# Editing an antibody Fv against a bacterial DUF465 domain-containing protein

Target sequence: MLTPRDHLLTNHEEFRRLAQEHTQYSQRLEVLTQKRYLSEDEKLEEVRLKKLKLRLKDQMESIERQFRQQYGVNVA

Starting Fv, with VH and VL each numbered sequentially: VH: QVQLVQSGAEVKKPGSSVKVSCKASGGSSSRYELGWVRQAPGQGLEWMGVIAVSLGKADYPQRFQGRVTITADESTATAYMELRSLRSDDTAVYYCARLGGGDFSGLYLAYWGQGTLVTVSS VL: DIQMTQSPSSLSASVGDRVTITCRASDMINKNLNWYQHKPGEAPKLLIYSASNLHTGVPSRFSGSGSGTDFTLTINNLQPEDFATYYCQQYYINSSSFGGGTKVEIK

All structures and binding effects here come from computer modelling, not from measurement.

## CDR-H1, CDR-H2 and the target's first helix

Q: VH Arg31 rests against target Thr10 and Arg16, putting two positive charges close together. What does Arg31Asn do?

A: It is predicted to be neutral, so the starting design remains the running best. Asn31 touches Arg16 but not Thr10, and VL Ile93 picks up target Tyr71. Relief from charge repulsion may be offset by the lost contact.

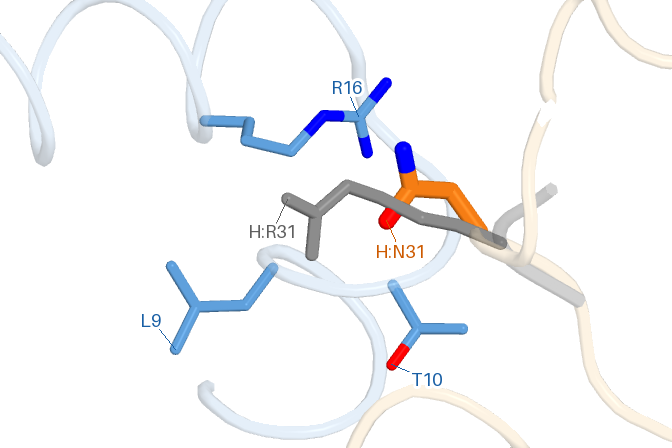
VH Arg31Asn beside target Leu9, Thr10 and Arg16, with the old side chain gray, the new one orange and target residues blue. Dashes in these pictures mark polar contacts in a single prediction; the text follows the consensus of the predictions, so the two can differ.

Q: VH Leu55, in CDR-H2, lies against target Asp6. How does Leu55His fare?

A: Predicted binding is much weaker, and the edit is dropped. The model cannot place this candidate reliably, so there are no new contacts to read. Perhaps a rigid, polar ring fits poorly where leucine sits against the helix.

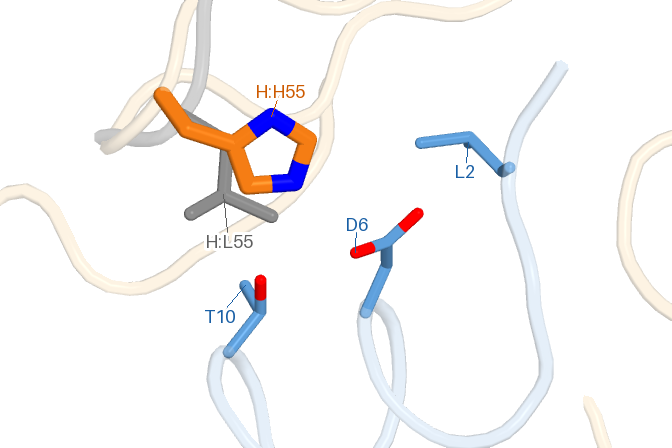
VH Leu55His laid onto the earlier design's pose, with target Leu2, Asp6 and Thr10.

Q: What if VH Arg31, with its contacts to target Thr10 and Arg16, takes the edit Arg31Thr?

A: The modelled interaction is about as strong as before, and the running best stands. Thr31 hydrogen-bonds to the backbone of Thr10 but leaves Arg16. VH Glu33 also reaches Thr10, and VL Asn94 reaches target Met1. These exchanges apparently even out.

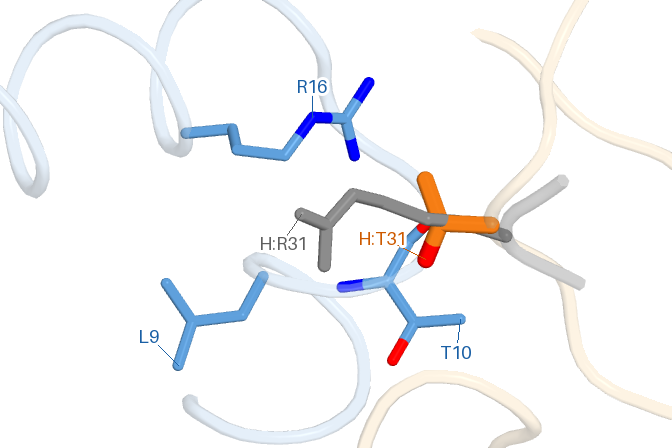
VH Arg31Thr with target Leu9, Thr10 and Arg16.

Q: VH Tyr32 only grazes target Thr10 and Asn11. What follows from Tyr32Gln?

A: The candidate is far inferior by the score and is set aside. No trustworthy binding arrangement emerges. Such faint contacts do not explain the loss, but the aromatic ring may support the shape of the binder's own loops.

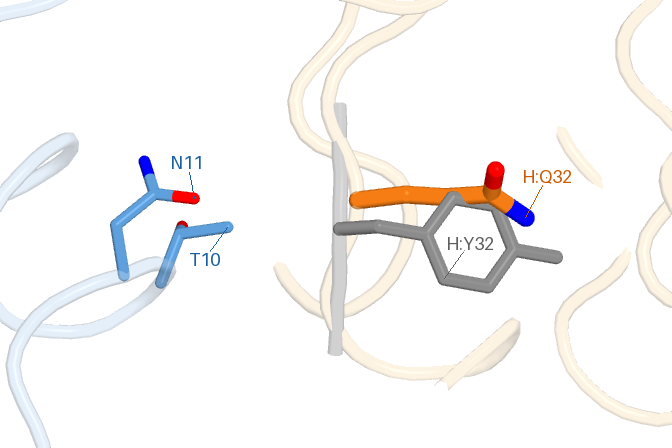
VH Tyr32Gln with target Thr10 and Asn11.

## Charged positions and their neighbors across the loops

Q: VH Glu33 lies against target His7 and hydrogen-bonds to it and to Asn11, while VH Asp103, in CDR-H3, touches target His12. What happens with Glu33Met and Asp103Thr together?

A: The modelled interaction gets stronger, and this candidate becomes the running best. Met33 gives up the hydrogen bonds and settles against His7 and Thr10. Thr103 touches target His12 and Phe67, hydrogen-bonds to the backbone of Asn11, and uses its own backbone to bond to target Tyr71.

Nearby, VH Phe104 gains contact with target Leu8 and a backbone hydrogen bond to Gln70. VL Asn30 bonds to the backbone of target Gln69, while VH Arg31 loses Thr10. Stripping water from a carboxylate is costly, so uncharged side chains may suit this partly hydrophobic surface better. Neither edit can take the credit alone.

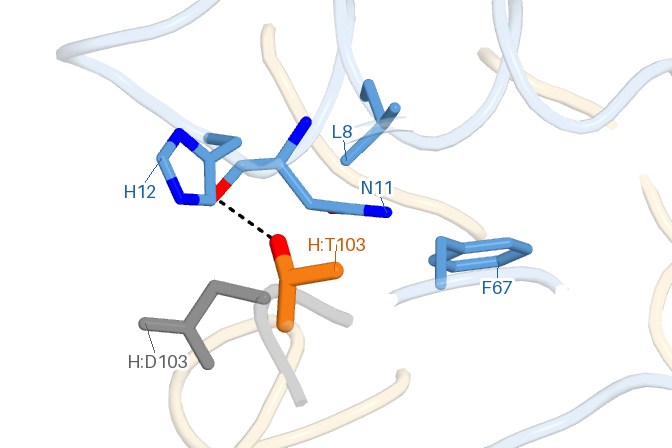
VH Asp103Thr with target Leu8, Asn11, His12 and Phe67.

Q: VL Asp27, in CDR-L1, has no lasting contact with the target. Does Asp27Ser matter?

A: Predicted binding is essentially unchanged, and the edit is not kept. Ser27 makes no lasting contact either, so this charge probably lies too far out to matter. VL Asn30 loses its bond to target Gln69 and VL Ile93 loses target Pro4, at no evident cost.

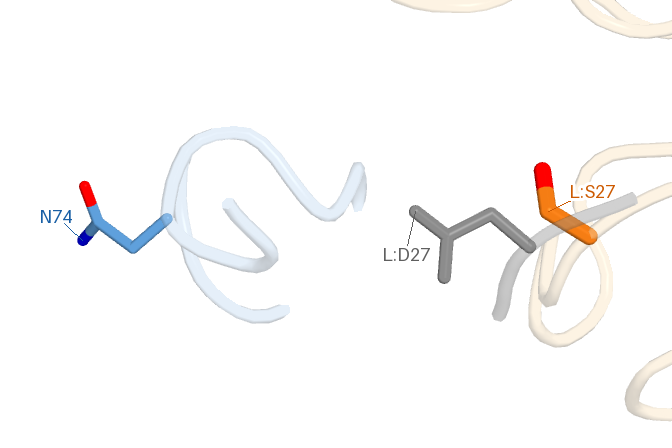
VL Asp27Ser with target Asn74.

Q: In the running best, VH Arg31 touches only the like-charged target Arg16. What does Arg31Asn do in this setting?

A: The candidate is expected to be a stronger binder and takes over as the running best. Asn31 keeps the Arg16 contact without the repulsion. VH Ala52 now meets target Thr10, although VL Asn30 loses its bond to target Gln69.

The same edit was neutral earlier. One plausible explanation is that arginine has since lost its Thr10 contact, leaving less to sacrifice. An edit's value can depend on its neighbors.

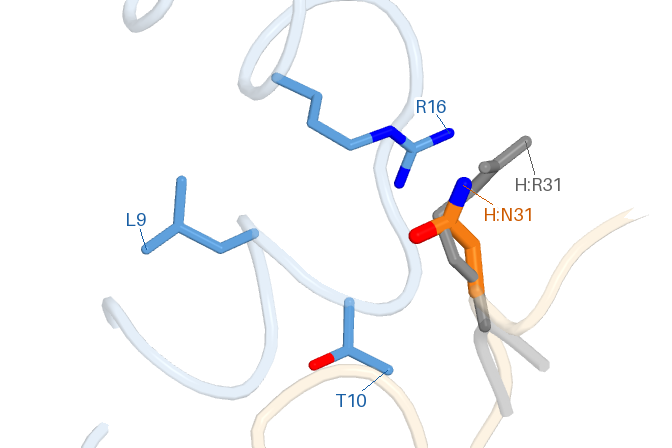
VH Arg31Asn with target Leu9, Thr10 and Arg16.

Q: VH Ala52 now sits against target Thr10. What comes of Ala52Arg?

A: It is predicted to be strongly deleterious, so alanine stays. The model finds no dependable way to dock the candidate. A methyl group already reaches the helix here, which suggests there is little room for a long, charged side chain.

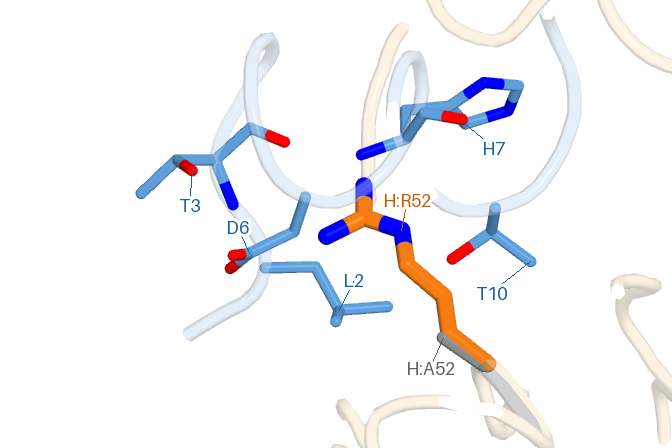
VH Ala52Arg laid onto the earlier design's pose, with target Leu2, Asp6, His7 and Thr10.

## CDR-H3, where the target's helices meet

Q: VH Phe104 nestles among target Leu8, His12, Ile63, Gln66 and Phe67, and its backbone bonds to Gln70. VH Leu107 touches target His7 and Tyr71. How does Phe104Gly with Leu107Phe compare?

A: The modelled interaction gets weaker, and neither edit is carried forward. Gly104 offers only backbone hydrogen bonds, to Gln70 and Tyr71. Phe107 touches His7, Tyr71 and now Phe67. VH Thr103 loses Phe67 and its bond to target Asn11, and VL Asn32 loses its bond to Gln70. The new ring probably cannot make up for the emptied hydrophobic patch, though the two edits are not tested separately.

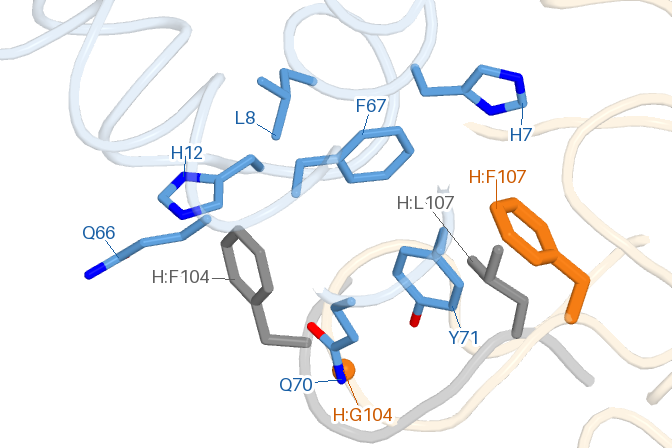
VH Phe104Gly and Leu107Phe with target His7, Leu8, His12, Gln66, Phe67, Gln70 and Tyr71.

Q: VH Tyr32 brushes target Thr10 and Asn11, and VH Leu107 lies against target His7 and Tyr71. What about Tyr32Trp with Leu107Asp?

A: Predicted binding is far weaker, and the running best is unchanged. The modelled complex is too uncertain to interpret. Tryptophan could distort CDR-H1, aspartate could bury a charge against aromatic rings, or both could contribute.

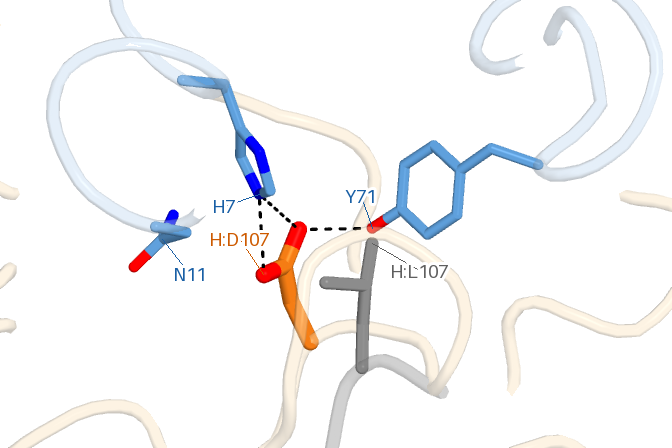
VH Leu107Asp with target His7, Asn11 and Tyr71.

Q: Take VH Tyr32 again, at the edge of target Thr10 and Asn11, and VH Phe104, in its patch between the target's helices. What do Tyr32Asn and Phe104Leu do together?

A: This candidate is expected to be a much weaker binder and is discarded. Asn32 stays as marginal to the interface as tyrosine was. Leu104 keeps target His12, Gln66, Phe67 and the bond to Gln70, but no longer reaches Leu8 or Ile63.

Poorer filling of the patch may contribute. However, the candidate with glycine at 104 lost less, and every candidate replacing Tyr32 has fallen sharply, which casts suspicion on the tyrosine edit too.

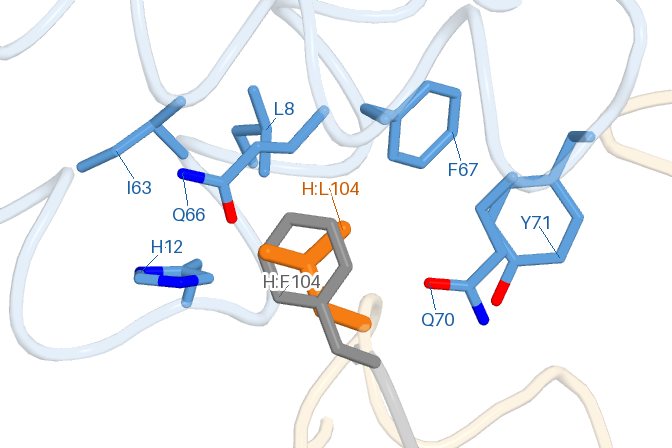
VH Phe104Leu with target Leu8, His12, Ile63, Gln66, Phe67 and Gln70.

## CDR-L3, the VH loops and the target's two ends

Q: VL Asn94, in CDR-L3, touches target Leu2 and hydrogen-bonds to its backbone. What is the effect of Asn94His?

A: The score shows no real difference, and asparagine is retained. His94 trades both interactions for a contact with target Met1. The end of the target chain may be flexible enough to accommodate either side chain.

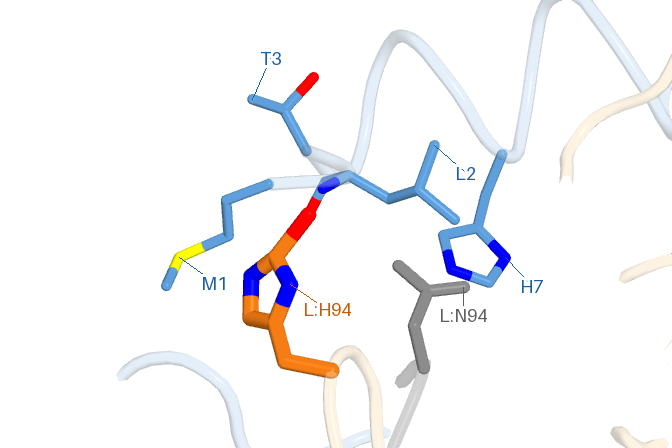
VL Asn94His with target Met1, Leu2, Thr3 and His7.

Q: VH Asp59 touches target Met1 and Leu2 and hydrogen-bonds to the Leu2 backbone. How does Asp59Tyr fare?

A: The candidate is inferior by the score and is not kept. Tyr59 touches only Leu2, without the hydrogen bond, and VH Lys57 loses its bond to the Met1 backbone. New contacts from VH Thr103 to target Leu8 and from VL Asn94 to target His7 do not compensate. The short carboxylate probably helps pin down the target's N-terminus.

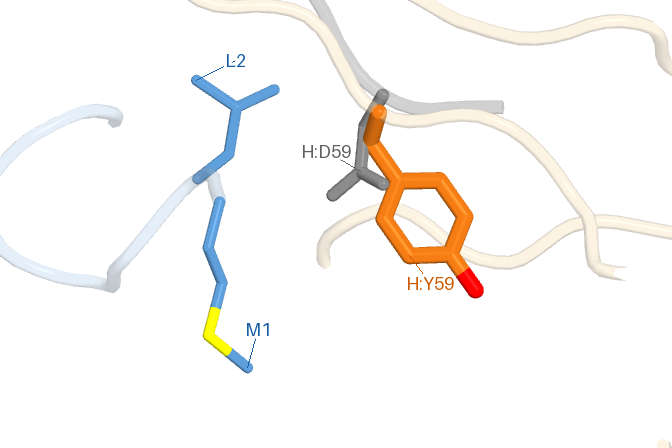
VH Asp59Tyr with target Met1 and Leu2.

Q: VH Leu55 leans on target Asp6. What happens with Leu55Asn?

A: The modelled interaction gets much weaker, so leucine remains. As with histidine, no convincing complex forms in the model. Asparagine is close to leucine in size, so the two results suggest a need for nonpolar character, which the Asp6 contact alone does not explain.

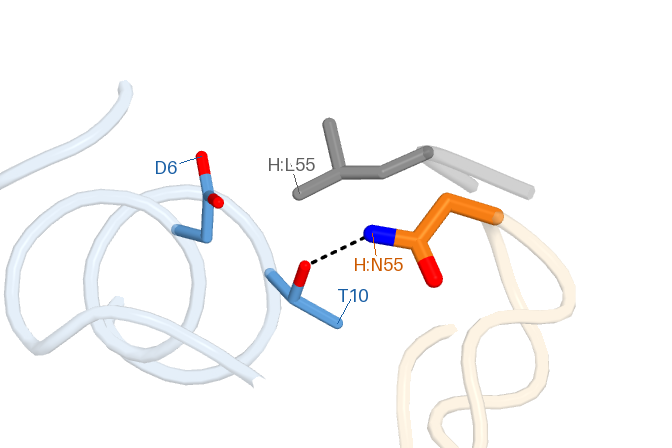
VH Leu55Asn with target Asp6 and Thr10.

Q: VL Ile93 now touches target Phe67 and Val73. What does Ile93Thr do?

A: It is predicted to be beneficial, and the candidate becomes the running best. Thr93 touches target Gly72 instead. VL Asn30 hydrogen-bonds to the backbones of target Gln69 and Gln70, and VH Met33 gains target Asn11, while VH Thr103 loses target His12 and its bond to Asn11. The smaller, more polar side chain may let VL settle better against the end of the target's last helix.

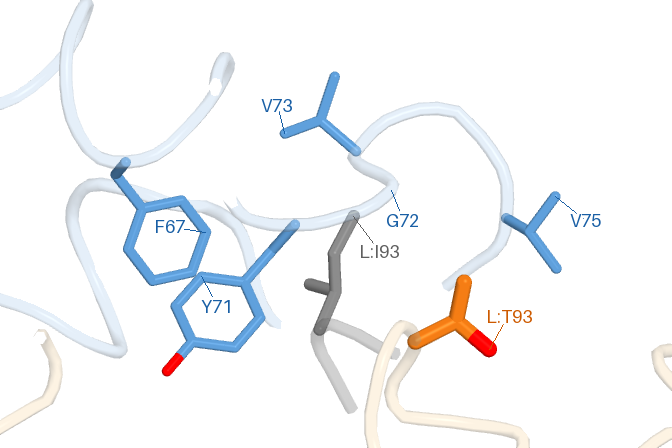
VL Ile93Thr with target Phe67, Tyr71, Gly72 and Val73.

Q: VH Asp59 still touches target Met1 and Leu2 and bonds to the Leu2 backbone. How does Asp59Met compare?

A: Predicted binding is weaker, and aspartate stays. Met59 touches both residues but lacks the hydrogen bond. The backbone of VH Gly106 gains a bond to target Tyr71, yet VH Met33 loses target Asn11, VL Asn30 loses Gln69 and VL Asn94 loses Leu2. Both replacements at 59 give up the same hydrogen bond, pointing to it as the likely contribution of aspartate.

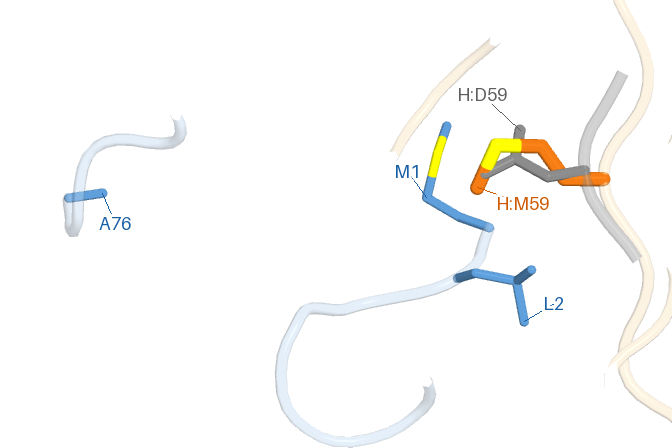
VH Asp59Met with target Met1, Leu2 and Ala76.

Q: VH Gly102, in CDR-H3, makes only glancing contact with target Asn11. What about Gly102Gln?

A: The edit is predicted to be neutral and is not adopted. Gln102 scarcely meets Asn11 either, although VH Thr103 regains its bond to that residue's backbone. The added side chain probably faces mostly solvent.

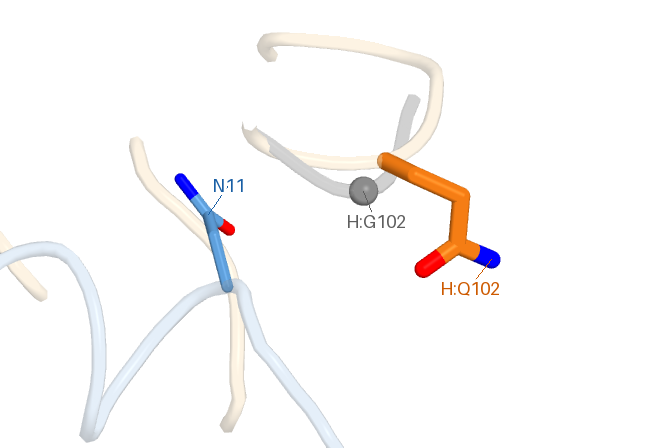
VH Gly102Gln with target Asn11.

## The whole interface

The overall best design carries VH Arg31Asn, Glu33Met and Asp103Thr, together with VL Ile93Thr. It is expected to be a much stronger binder than the starting Fv, and its interface is modelled with confidence.

Final sequence: VH: QVQLVQSGAEVKKPGSSVKVSCKASGGSSSNYMLGWVRQAPGQGLEWMGVIAVSLGKADYPQRFQGRVTITADESTATAYMELRSLRSDDTAVYYCARLGGGTFSGLYLAYWGQGTLVTVSS VL: DIQMTQSPSSLSASVGDRVTITCRASDMINKNLNWYQHKPGEAPKLLIYSASNLHTGVPSRFSGSGSGTDFTLTINNLQPEDFATYYCQQYYTNSSSFGGGTKVEIK

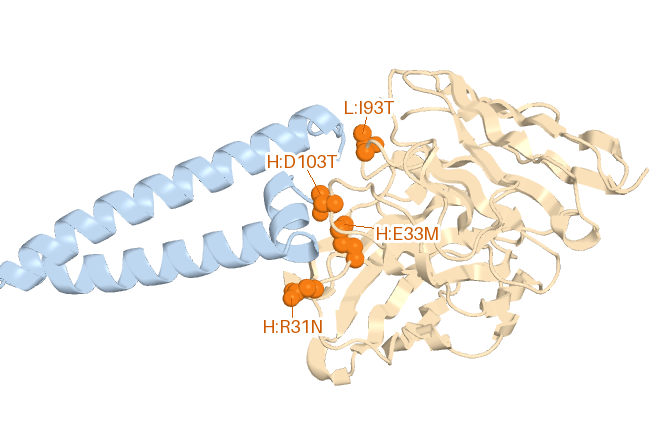
The final complex, with the target pale blue, the binder pale orange and the side chains that differ from the start as orange spheres.

The predictions favor a largely uncharged center. VH Phe104 supplies an aromatic ring for the patch formed by target Leu8, His12, Ile63, Gln66 and Phe67, with VH Thr103 beside it and VH Leu107 against target Tyr71. VH Met33 covers target His7, Thr10 and Asn11, and neutral VH Asn31 faces target Arg16. The support for Met33, Thr103, Phe104 and Leu107 comes from paired edits, so their individual shares are uncertain.

At the edges, the models favor well-placed polar groups. VH Asp59 and Lys57 hold the target's N-terminal backbone, and Lys57 forms a salt bridge with target Asp6. VL Asn30, Asn32 and Tyr92 hydrogen-bond to the backbone around target Gln69 to Gly72, where the smaller threonine is preferred to isoleucine at VL 93. VL 27, VL 94 and VH 102 tolerate the replacements tried.

The predictions argue against a polar residue at VH 55, a bulky charged one at VH 52, and the loss of the hydrogen bond at VH 59. They also favor keeping VH Tyr32, however little of the target it touches.